# Minibinder design against an AsnC/Lrp ligand binding domain

The target was the transcription regulator AsnC/Lrp ligand binding domain-containing protein from Rhodobacterales.

Target sequence: MKCSDQDLQVLRELQSDATLSLAQLSERTGIAQSTLWRKLQEFDKRGLIMRRVSILNPKLLDCGLCVLAHISLADHSLETVNGFLRLVNAHGEIQECHKTSGSADYILKIRVKDMDEYEEFLTHNFLRSGFVQNVLSNFVMKSEKDVTELPI

Starting binder: MRRRRKLRTQEELLKAIKDSGYAGVQLGLRMDKDGNPVYTIVAGDEEVEFRDYKEFKELFEKLLKIIEEREKR

Predicted structure:
Amino acid sequence: MKCSDQDLQVLRELQSDATLSLAQLSERTGIAQSTLWRKLQEFDKRGLIMRRVSILNPKLLDCGLCVLAHISLADHSLETVNGFLRLVNAHGEIQECHKTSGSADYILKIRVKDMDEYEEFLTHNFLRSGFVQNVLSNFVMKSEKDVTELPI
Amino acid sequence: MRRRRKLRTQEELLKAIKDSGYAGVQLGLRMDKDGNPVYTIVAGDEEVEFRDYKEFKELFEKLLKIIEEREKR
């Protein structure tokens, strides 16, 4: 992927504040508004900007418990892997699912209201499926840093 | 790092956490052969199993509170 220095300059501003107008972006970068408008169209066509969304405060929306769940599958057959991933994709409580090189098969980031909801969620949806052998859960006590910016 | 797990009573685990300075606990969750949930509090090389969610939750929350108080130092 080739981005010019000017492309990166614009992307740096946008990833920190997507509400900037063309005029504001022009003021910050020194790039003419007509050029910025064209660059934004190209960024979308190239897929450099994947989505534009609001970031919500989970503690104010009854999603305040964050758990990093380390999953061990029952086995590594295609049926089990695909069954597990179907469950992951079906449940909005799961914000992230990563296949990792460590001892766990997957690490999930899960947001629910409290421990009662977490227990019910895992037991009813994942453990009863037969795809999951064991879950080791790390409860996030404090998020010291949680940013979306790329180091570009 | 190689990990060793020891099964303990609830009282032994609580005392060990209070006395030892362990920094964290994990919830282990699995199903037994009969399809019943098994809850485990895991702290370093130590663990306690529970069959009752309420008993597990009471001890787990006490341990989290102890750990939070240590973090304020």
């Amino acid at each position: 992927m080739k981005c010019s220095d000017q492309d990166l300059q614009v992307l740096r501003e946008l990833q920190s504040d997507a509400t900037l107008s063309l005029a504001q972006l022009s003021e910050r970068t020194g790039i003419a508004q007509s050029t910025l408008w064209r660059k934004l169209q190209e960024f979308d066509k190239r897929g450099l900007i994947m989505r534009r969304v609001s970031i919500l405060n989970p503690k104010l929306l009854d999603c305040g418990l964050c758990v990093l769940a380390h999953i061990s599958l029952a086995d590594h057959s295609l049926e089990t892997v695909n069954g597990f991933l179907r469950l992951v994709n079906a449940h909005g409580e799961i914000q992230e699912c990563h296949k990792t090189s460590g001892s766990a098969d997957y690490i999930l980031k899960i947001r629910v209201k409290d421990m009662d909801e977490y227990e019910e969620f895992l037991t009813h949806n994942f453990l009863r499926s037969g795809f999951v052998q064991n879950v080791l859960s790390n409860f996030v006590m404090k998020s010291e840093k949680d940013v979306t910016e790329l180091p570009i | 790092m190689r990990r060793r797990r020891k099964l303990r009573t609830q009282e032994e685990l609580l005392k060990a956490i209070k006395d030892s300075g362990y920094a964290g606990v994990q919830l282990g969750l699995r199903m037994d052969k009969d399809g019943n949930p098994v809850y485990t509090i895991v702290a370093g090389d130590e663990e306690v199993e529970f069959r009752d969610y309420k008993e597990f939750k009471e001890l787990f929350e006490k341990l989290l509170k102890i750990i939070e108080e240590r973090e304020k130092r």

All structures and binding effects described here were computed, not measured.

Candidate 1 combined R5Y and V42D. The binder's Arg5, in a loop, had no lasting target contact, and Val42, on its second strand, grazed the target's Leu136. Carrying both substitutions, the modelled complex appeared far less stable than the starting design, which remained the current lead. Tyr5 made no lasting contact either, Asp42 still grazed Leu136, and the binder's Leu27 lost the target's Tyr118. A charge beside a leucine may have been costly.

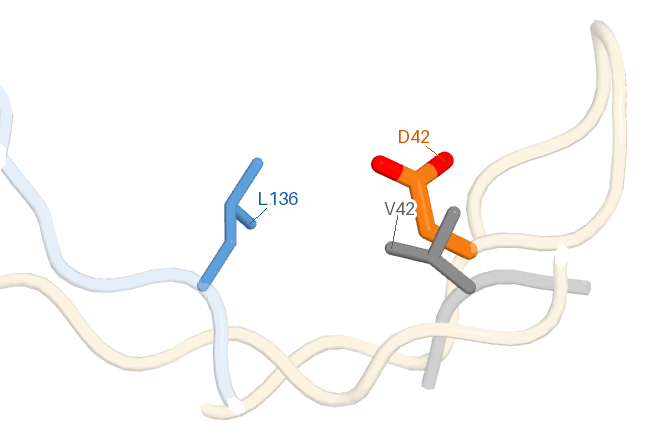
V42D beside the target's Leu136, with the old side chain gray, the new one orange and target residues blue. Each close-up shows one of several predicted models, with close polar atoms joined by dashes; only those that persist from model to model count as bonds in the text.

Candidate 2 made F56H, F60Y and E68R in the binder's second helix. Phe56 had brushed the target's Met115, Phe60 lay against Met115 and Phe139, and Glu68 against Met141. With these substitutions, the predicted complex seemed much more loosely bound. Tyr60 and Arg68 kept their partners, but His56 had none, and the binder's Leu27 and Ile67 lost the target's Tyr118 and Met141, respectively. The added hydroxyl at 60 may have suited its nonpolar surroundings poorly.

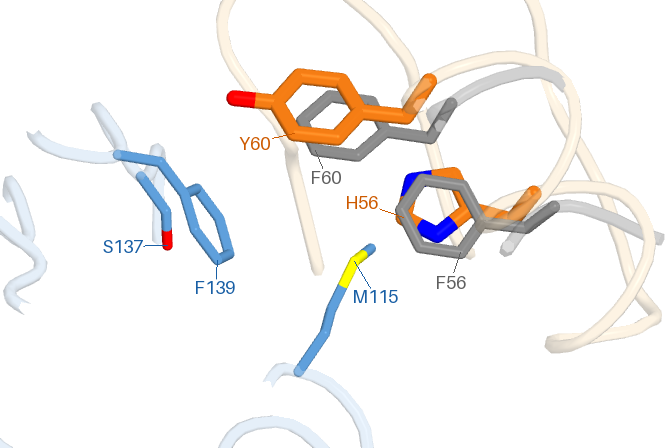
F60Y and F56H near the target's Met115, Ser137 and Phe139.

Candidate 3 paired R30N with K57R. Arg30, on the first strand, had skimmed the target's Leu127, Gln133 and Asn134, while Lys57, in the second helix, met Met115 and formed a salt bridge with Asp116. The expected effect on affinity was detrimental. Asn30 settled against Asn134 and Arg57 reproduced the lysine's interactions, so the contacts did not explain the loss.

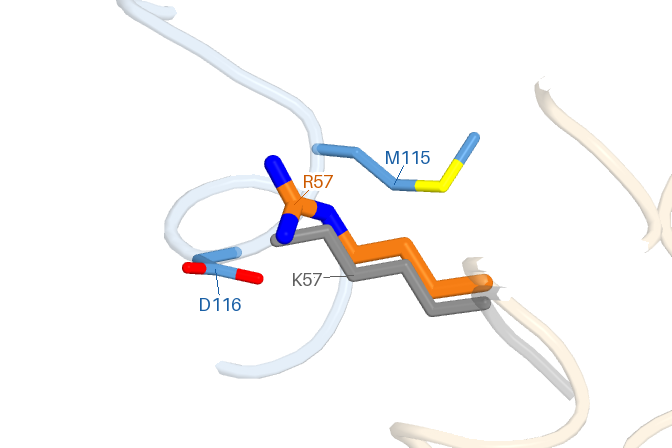
K57R with the target's Met115 and Asp116.

Candidate 4 introduced F60N and I67L. In the second helix, Phe60 had covered the target's Met115 and Phe139, and Ile67 its Met141. The predicted interaction lost strength against the current lead. Leu67 retained Met141, but Asn60 reached only Met115. A small polar amide was probably a poor replacement for a ring between hydrophobic side chains.

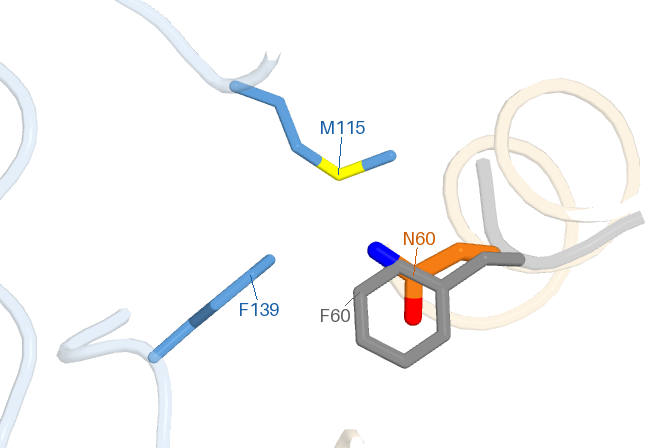
F60N with the target's Met115 and Phe139.

Candidate 5 carried L29Y, M31H and K57L. On the first strand, Leu29 had rested against the target's Leu122 and Leu127 and made a backbone hydrogen bond with Val135, and Met31 also met Leu127. Lys57 touched Met115 and paired with Asp116. Once these substitutions were in the sequence, predicted affinity was far lower. No reliable bound arrangement emerged, so new contacts could not be read. Crowding at 29 and the removal of the charge at 57 were both plausible causes.

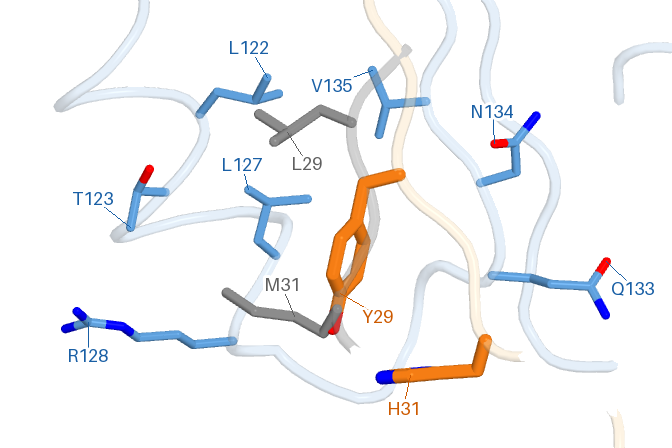
L29Y and M31H, with target residues including Leu122, Leu127 and Val135.

Candidate 6 made L27T and L29D on the first strand. Leu27 had contacted the target's Tyr118 and Phe139, and Leu29 its Leu122 and Leu127, while their backbones bonded to Ser137 and Val135. Set against the current lead, its predicted binding was superior, and it became the lead. Both backbone bonds survived, Thr27 kept Phe139, and Asp29 kept Leu122 despite nearing the like-charged Glu119. The binder's Phe56 gained contact with Glu119, while Tyr39 lost its hydrogen bond to it. The contacts offered no clear explanation, though smaller side chains may have let the paired strands sit more comfortably.

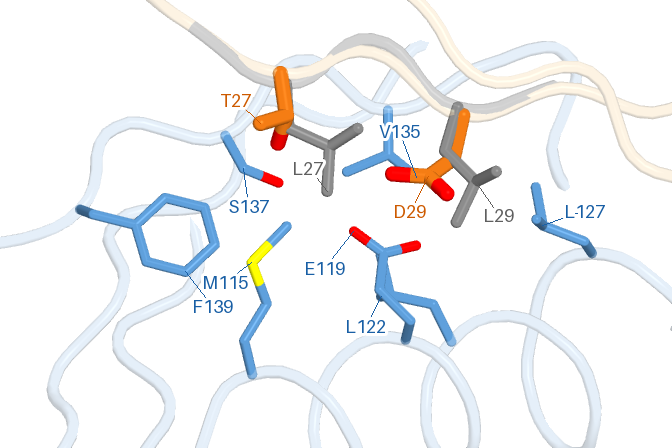
L29D and L27T, with target residues including Glu119, Leu122, Val135, Ser137 and Phe139.

Candidate 7 combined Q26S, T27W and F60V. On the first strand, Gln26 had hydrogen-bonded to the target's Asn138, and Thr27 bonded to the Ser137 backbone and touched Phe139. Phe60 spanned Met115 and Phe139. Carrying these substitutions, the modelled complex appeared much less stable than the current lead. Ser26 preserved the hydrogen bond and Trp27 added packing against Ser137, but Val60 fell short of Phe139. Extra bulk on the strand apparently could not replace the helix's ring.

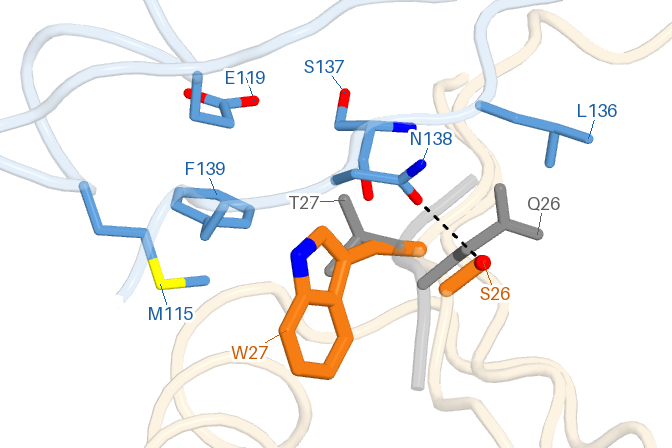
T27W and Q26S, with target residues including Ser137, Asn138 and Phe139.

Candidate 8 brought together M1L, G28E and V42G. The terminal Met1 had no lasting target contact. Gly28, on the first strand, lay just within reach of the target's Val135 and Leu136, and Val42 grazed Leu136. With these substitutions, the predicted complex seemed more loosely bound. Glu28 gained a hydrogen bond to Asn134, but neither Leu1 nor Gly42 held a contact, and the binder's Lys57 left the target's Met115. Glycine, a poor strand former, may have loosened the binder's sheet.

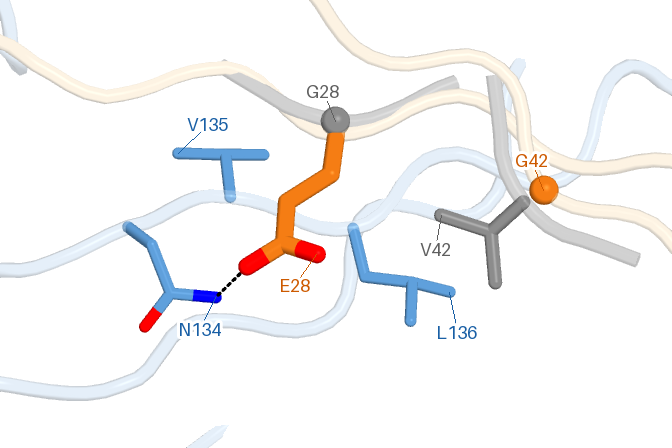
G28E and V42G near the target's Asn134, Val135 and Leu136.

Candidate 9 made Q26R, Y53M and E71N. Gln26 had hydrogen-bonded to the target's Asn138. In the second helix, Tyr53 hydrogen-bonded to Asp116 and leaned on Asp116 and Glu119, while Glu71 had no lasting partner. The expected effect on affinity was strongly detrimental. Arg26 merely brushed Leu136, Met53 kept only Glu119, and Asn71 stayed unengaged. Losing hydrogen bonds on both the strand and the helix was the likely cost.

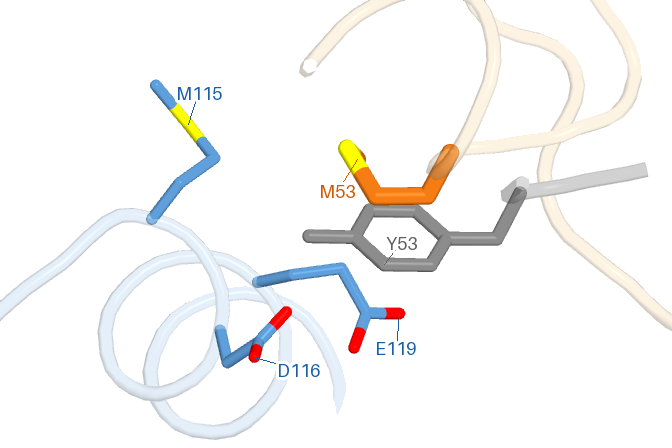
Y53M with the target's Met115, Asp116 and Glu119.

Candidate 10 paired D29F with Y53K. Asp29 had touched the target's Leu122, sat near Glu119 and bonded to the Val135 backbone, while Tyr53 engaged Asp116 and Glu119. The predicted interaction lost a great deal of strength against the current lead. Phe29 contacted Tyr118, Glu119 and Leu122, and Lys53 formed a salt bridge with Glu119 but gave up Asp116. The binder's Arg30, Phe56 and Lys57 also lost contacts, suggesting that the new side chains disturbed the wider fit.

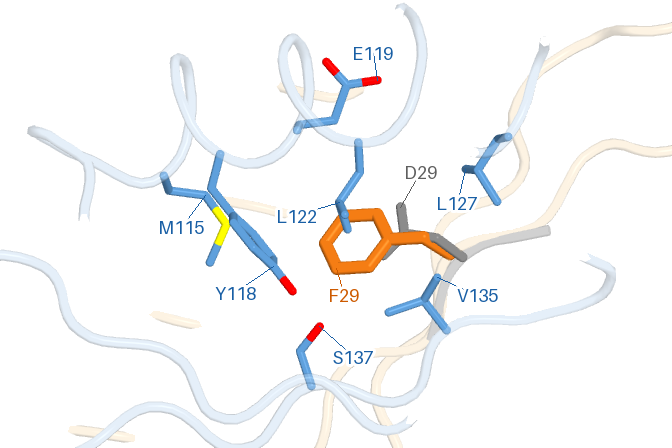
D29F, with target residues including Tyr118, Glu119, Leu122 and Val135.

Candidate 11 carried M1F, D29E and F60R. Met1 had been unengaged, Asp29 lay by the target's Leu122 and Glu119, and Phe60 covered Met115 and Phe139. Once these substitutions were present, predicted affinity was much lower. Phe1 found no partner, and Glu29 reached Leu127 but remained close to Glu119. Arg60 traded Phe139 for a salt bridge with Glu119, and the binder's Tyr53 lost Asp116. The ion pair probably could not repay those losses.

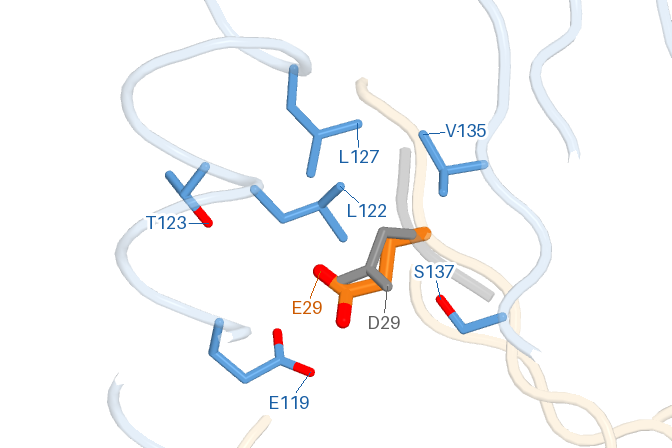
D29E, with target residues including Glu119, Leu122 and Leu127.

Candidate 12 introduced G35N, Y39H and E71D. Of the old residues, only Tyr39, on the second strand, had a lasting contact, against the target's Glu119. Compared with the current lead, predicted binding was far inferior. His39 added a hydrogen bond to Glu119, and Asn35 and Asp71 stayed unengaged. However, the binder's residue 31 lost the target's Arg128, and Tyr53 lost its hydrogen bond to Asp116, which may have outweighed the gains around Glu119.

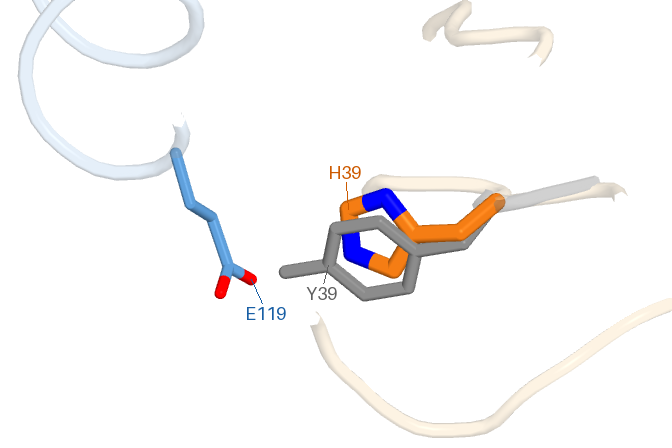
Y39H with the target's Glu119.

Candidate 13 made V42W and E71V. Val42 had only grazed the target's Leu136, and Glu71 had no lasting contact. Carrying this pair, the modelled complex appeared less stable than the current lead. Trp42 made fuller contact with Leu136, Val71 made none, and the binder's Gln26 and Leu64 gained the target's Leu136 and Met141, respectively. The contacts did not explain the decline, although valine at 42 may have served the binder's own sheet better than any replacement tried.

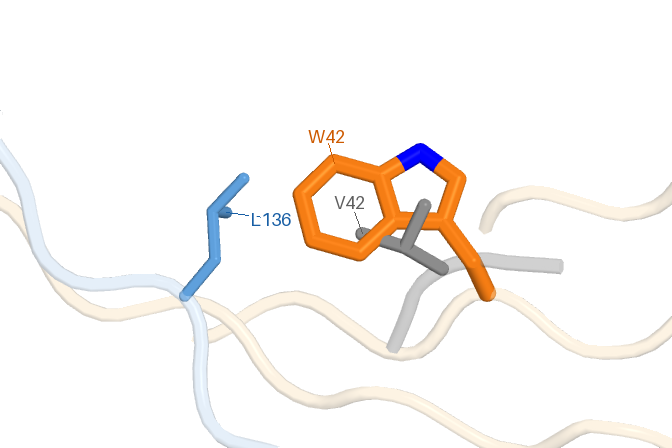
V42W with the target's Leu136.

Candidate 14 paired P37V with F56R. Pro37, on the second strand, had no lasting target contact, while Phe56 rested against the target's Met115 and Glu119. With these substitutions, the predicted complex seemed more tightly bound, and it became the current lead. Val37 reached Leu127, whereas Arg56 had no lasting partner. The binder's Asp29 also reached Leu127 and no longer sat close to Glu119, Tyr39 regained its hydrogen bond to Glu119, and Glu61 met Met115. Despite losses at binder positions 30 and 31, better coverage of Leu127 and less repulsion plausibly explained the gain.

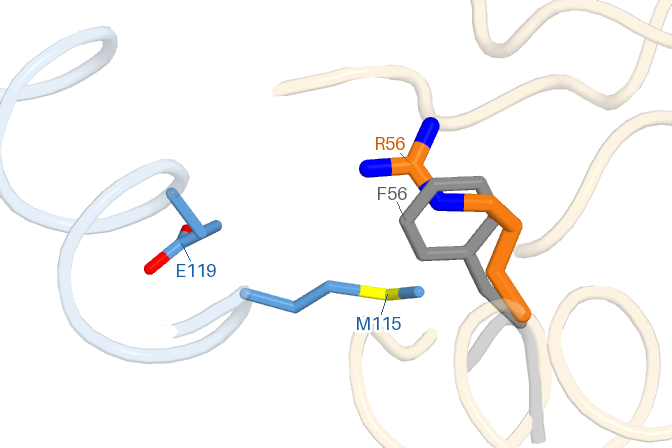
F56R near the target's Met115 and Glu119.

Candidate 15 combined M31F, Y53F and F60M. Met31 had touched the target's Leu127, and Phe60 its Met115 and Phe139. Tyr53 hydrogen-bonded to Asp116 and the Met115 backbone and lay against Glu119. The expected effect on affinity was strongly detrimental. Phe31 added Gln133 and Met60 kept both partners, but Phe53 retained only Glu119, and the binder's Asp29 again neared that acid. The missing tyrosine hydroxyl was a likely contributor, though it was not tested alone.

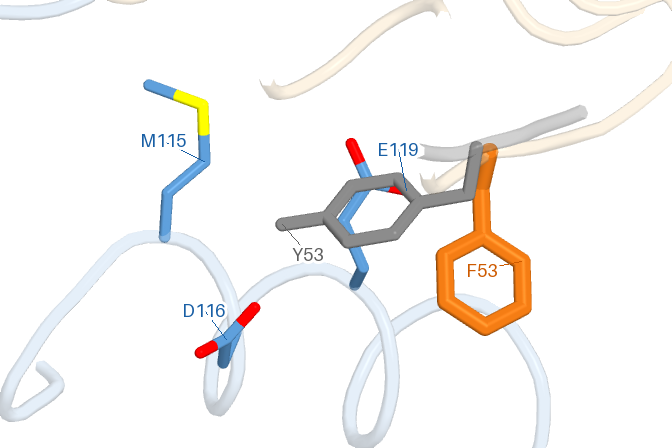
Y53F with the target's Met115, Asp116 and Glu119.

Candidate 16 carried G21K, G28L and M31L. Gly21, in a loop, had been unengaged, Gly28 skimmed the target's Val135 and Leu136, and Met31 met Leu127. The predicted interaction gained strength over the current lead, and this candidate replaced it. Lys21 made no lasting contact, but Leu28 lay across Asn134 and Leu136, and Leu31 contacted Leu127 and Arg128. The binder's Gln26 and Arg30 gained packing against the target strand, and Gly35 made a backbone hydrogen bond to Arg128, although Glu68 lost Met141. The leucines probably filled space along the strand pairing.

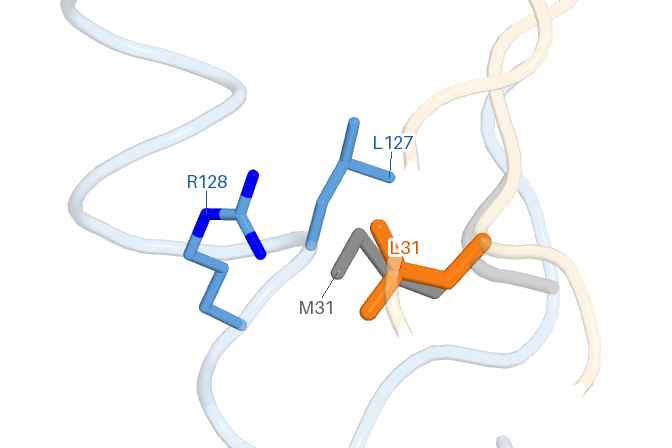
M31L with the target's Leu127 and Arg128.

Candidate 17 made T27Y and D29F. Thr27 had touched the target's Phe139, and Asp29 its Leu122 and Leu127, each also making a backbone bond to the target strand. Once both substitutions were in place, predicted affinity was far lower. The backbone bonds held, Tyr27 added Met115, and Phe29 added Tyr118 and Glu119. Yet the binder's Leu31 and Gly35 lost Arg128, and Tyr53 lost its bond to the Met115 backbone. The rings may have wedged the partners apart.

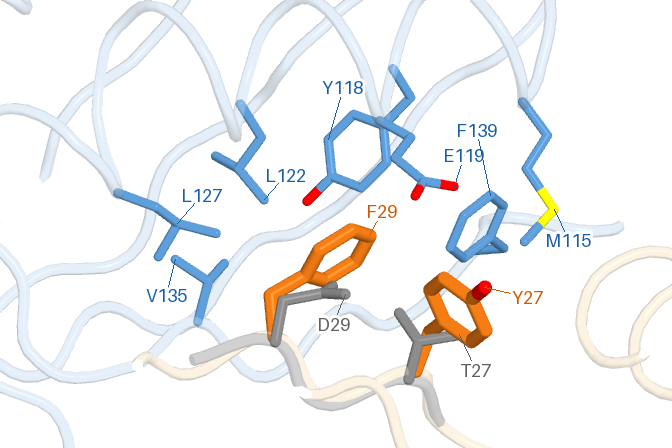
D29F and T27Y, with target residues including Met115, Tyr118, Glu119 and Phe139.

Candidate 18 paired L28V with D29A. Leu28 had covered the target's Asn134 and Leu136, and Asp29 its Leu122 and Leu127. Set against the current lead, predicted binding was inferior. Val28 kept only Leu136, and Ala29 only the backbone bond to Val135. The shorter side chains probably left gaps.

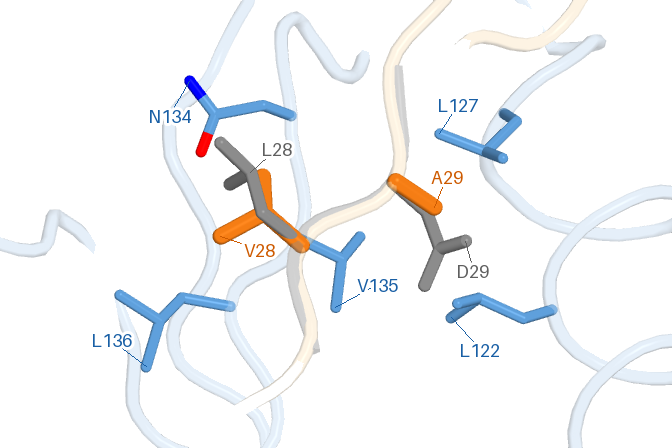
L28V and D29A with the target's Leu122, Leu127, Asn134, Val135 and Leu136.

Candidate 19 introduced Y53G and F60V. Tyr53 had engaged the target's Met115, Asp116 and Glu119, and Phe60 its Met115 and Phe139. Carrying these substitutions, the modelled complex appeared less stable than the current lead. Gly53 just brushed Glu119, and Val60 only skimmed Met115 and Phe139. The binder's Lys57 and Leu64 gained contacts with the vacated surface, perhaps softening the loss of both rings.

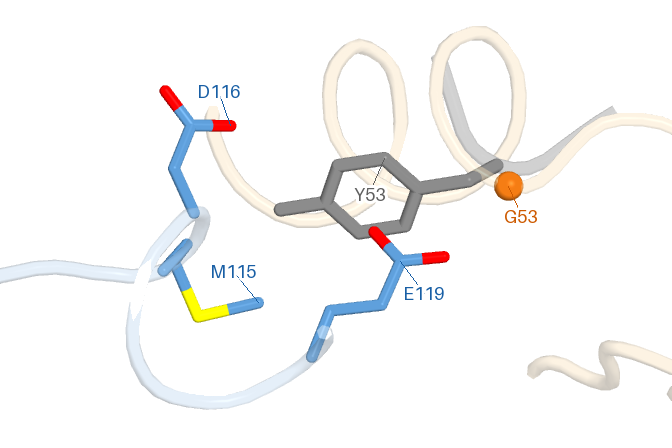
Y53G with the target's Met115, Asp116 and Glu119.

The best design overall was candidate 16, which carried G21K, L27T, G28L, L29D, M31L, P37V and F56R. Its interface was modelled with confidence, and its predicted binding was far better than that of the starting design.

Final binder: MRRRRKLRTQEELLKAIKDSKYAGVQTLDRLDKDGNVVYTIVAGDEEVEFRDYKERKELFEKLLKIIEEREKR

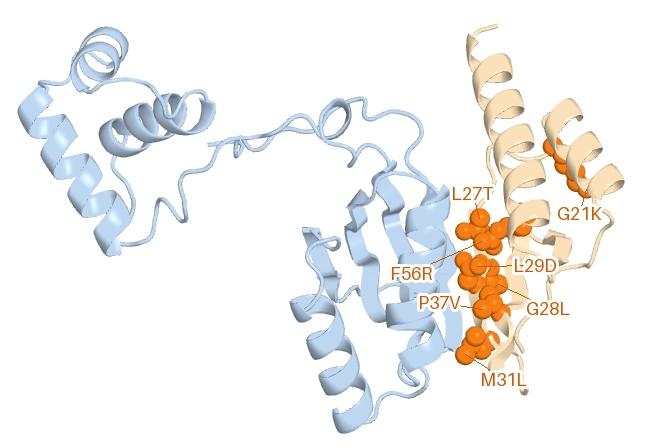
The final complex, with the target pale blue, the binder pale orange and side chains that differ from the start as orange spheres.

The predictions favored a binder strand paired with the target's strand, through backbone bonds from binder positions 27 and 29 to the target's Ser137 and Val135. Compact side chains, Thr27 and Asp29, did best there. Aromatic rings at either position appeared only in much poorer candidates, while alanine at 29 seemed too short. Around this pairing, the favored binder residues were Gln26 to hydrogen-bond with the target's Asn138, Leu28 to cover Asn134 and Leu136, and aliphatic Leu31 and Val37 against Leu127.

On the binder's helix, the predictions favored Tyr53 for hydrogen bonds to the target's Met115 and Asp116, Lys57 for a salt bridge with Asp116, and Phe60 across Met115 and Phe139. The binder's Leu64 and Ile67 covered Met141, and Tyr39 on the second strand bonded to Glu119. Every candidate that replaced Val42, Tyr53 or Phe60 fared worse, though substitutions always came in groups, so individual effects remained inferences. The predictions argued against adding bulk merely to gain contacts, and against trading the interactions of Tyr53 or Phe60 for a salt bridge with the target's Glu119.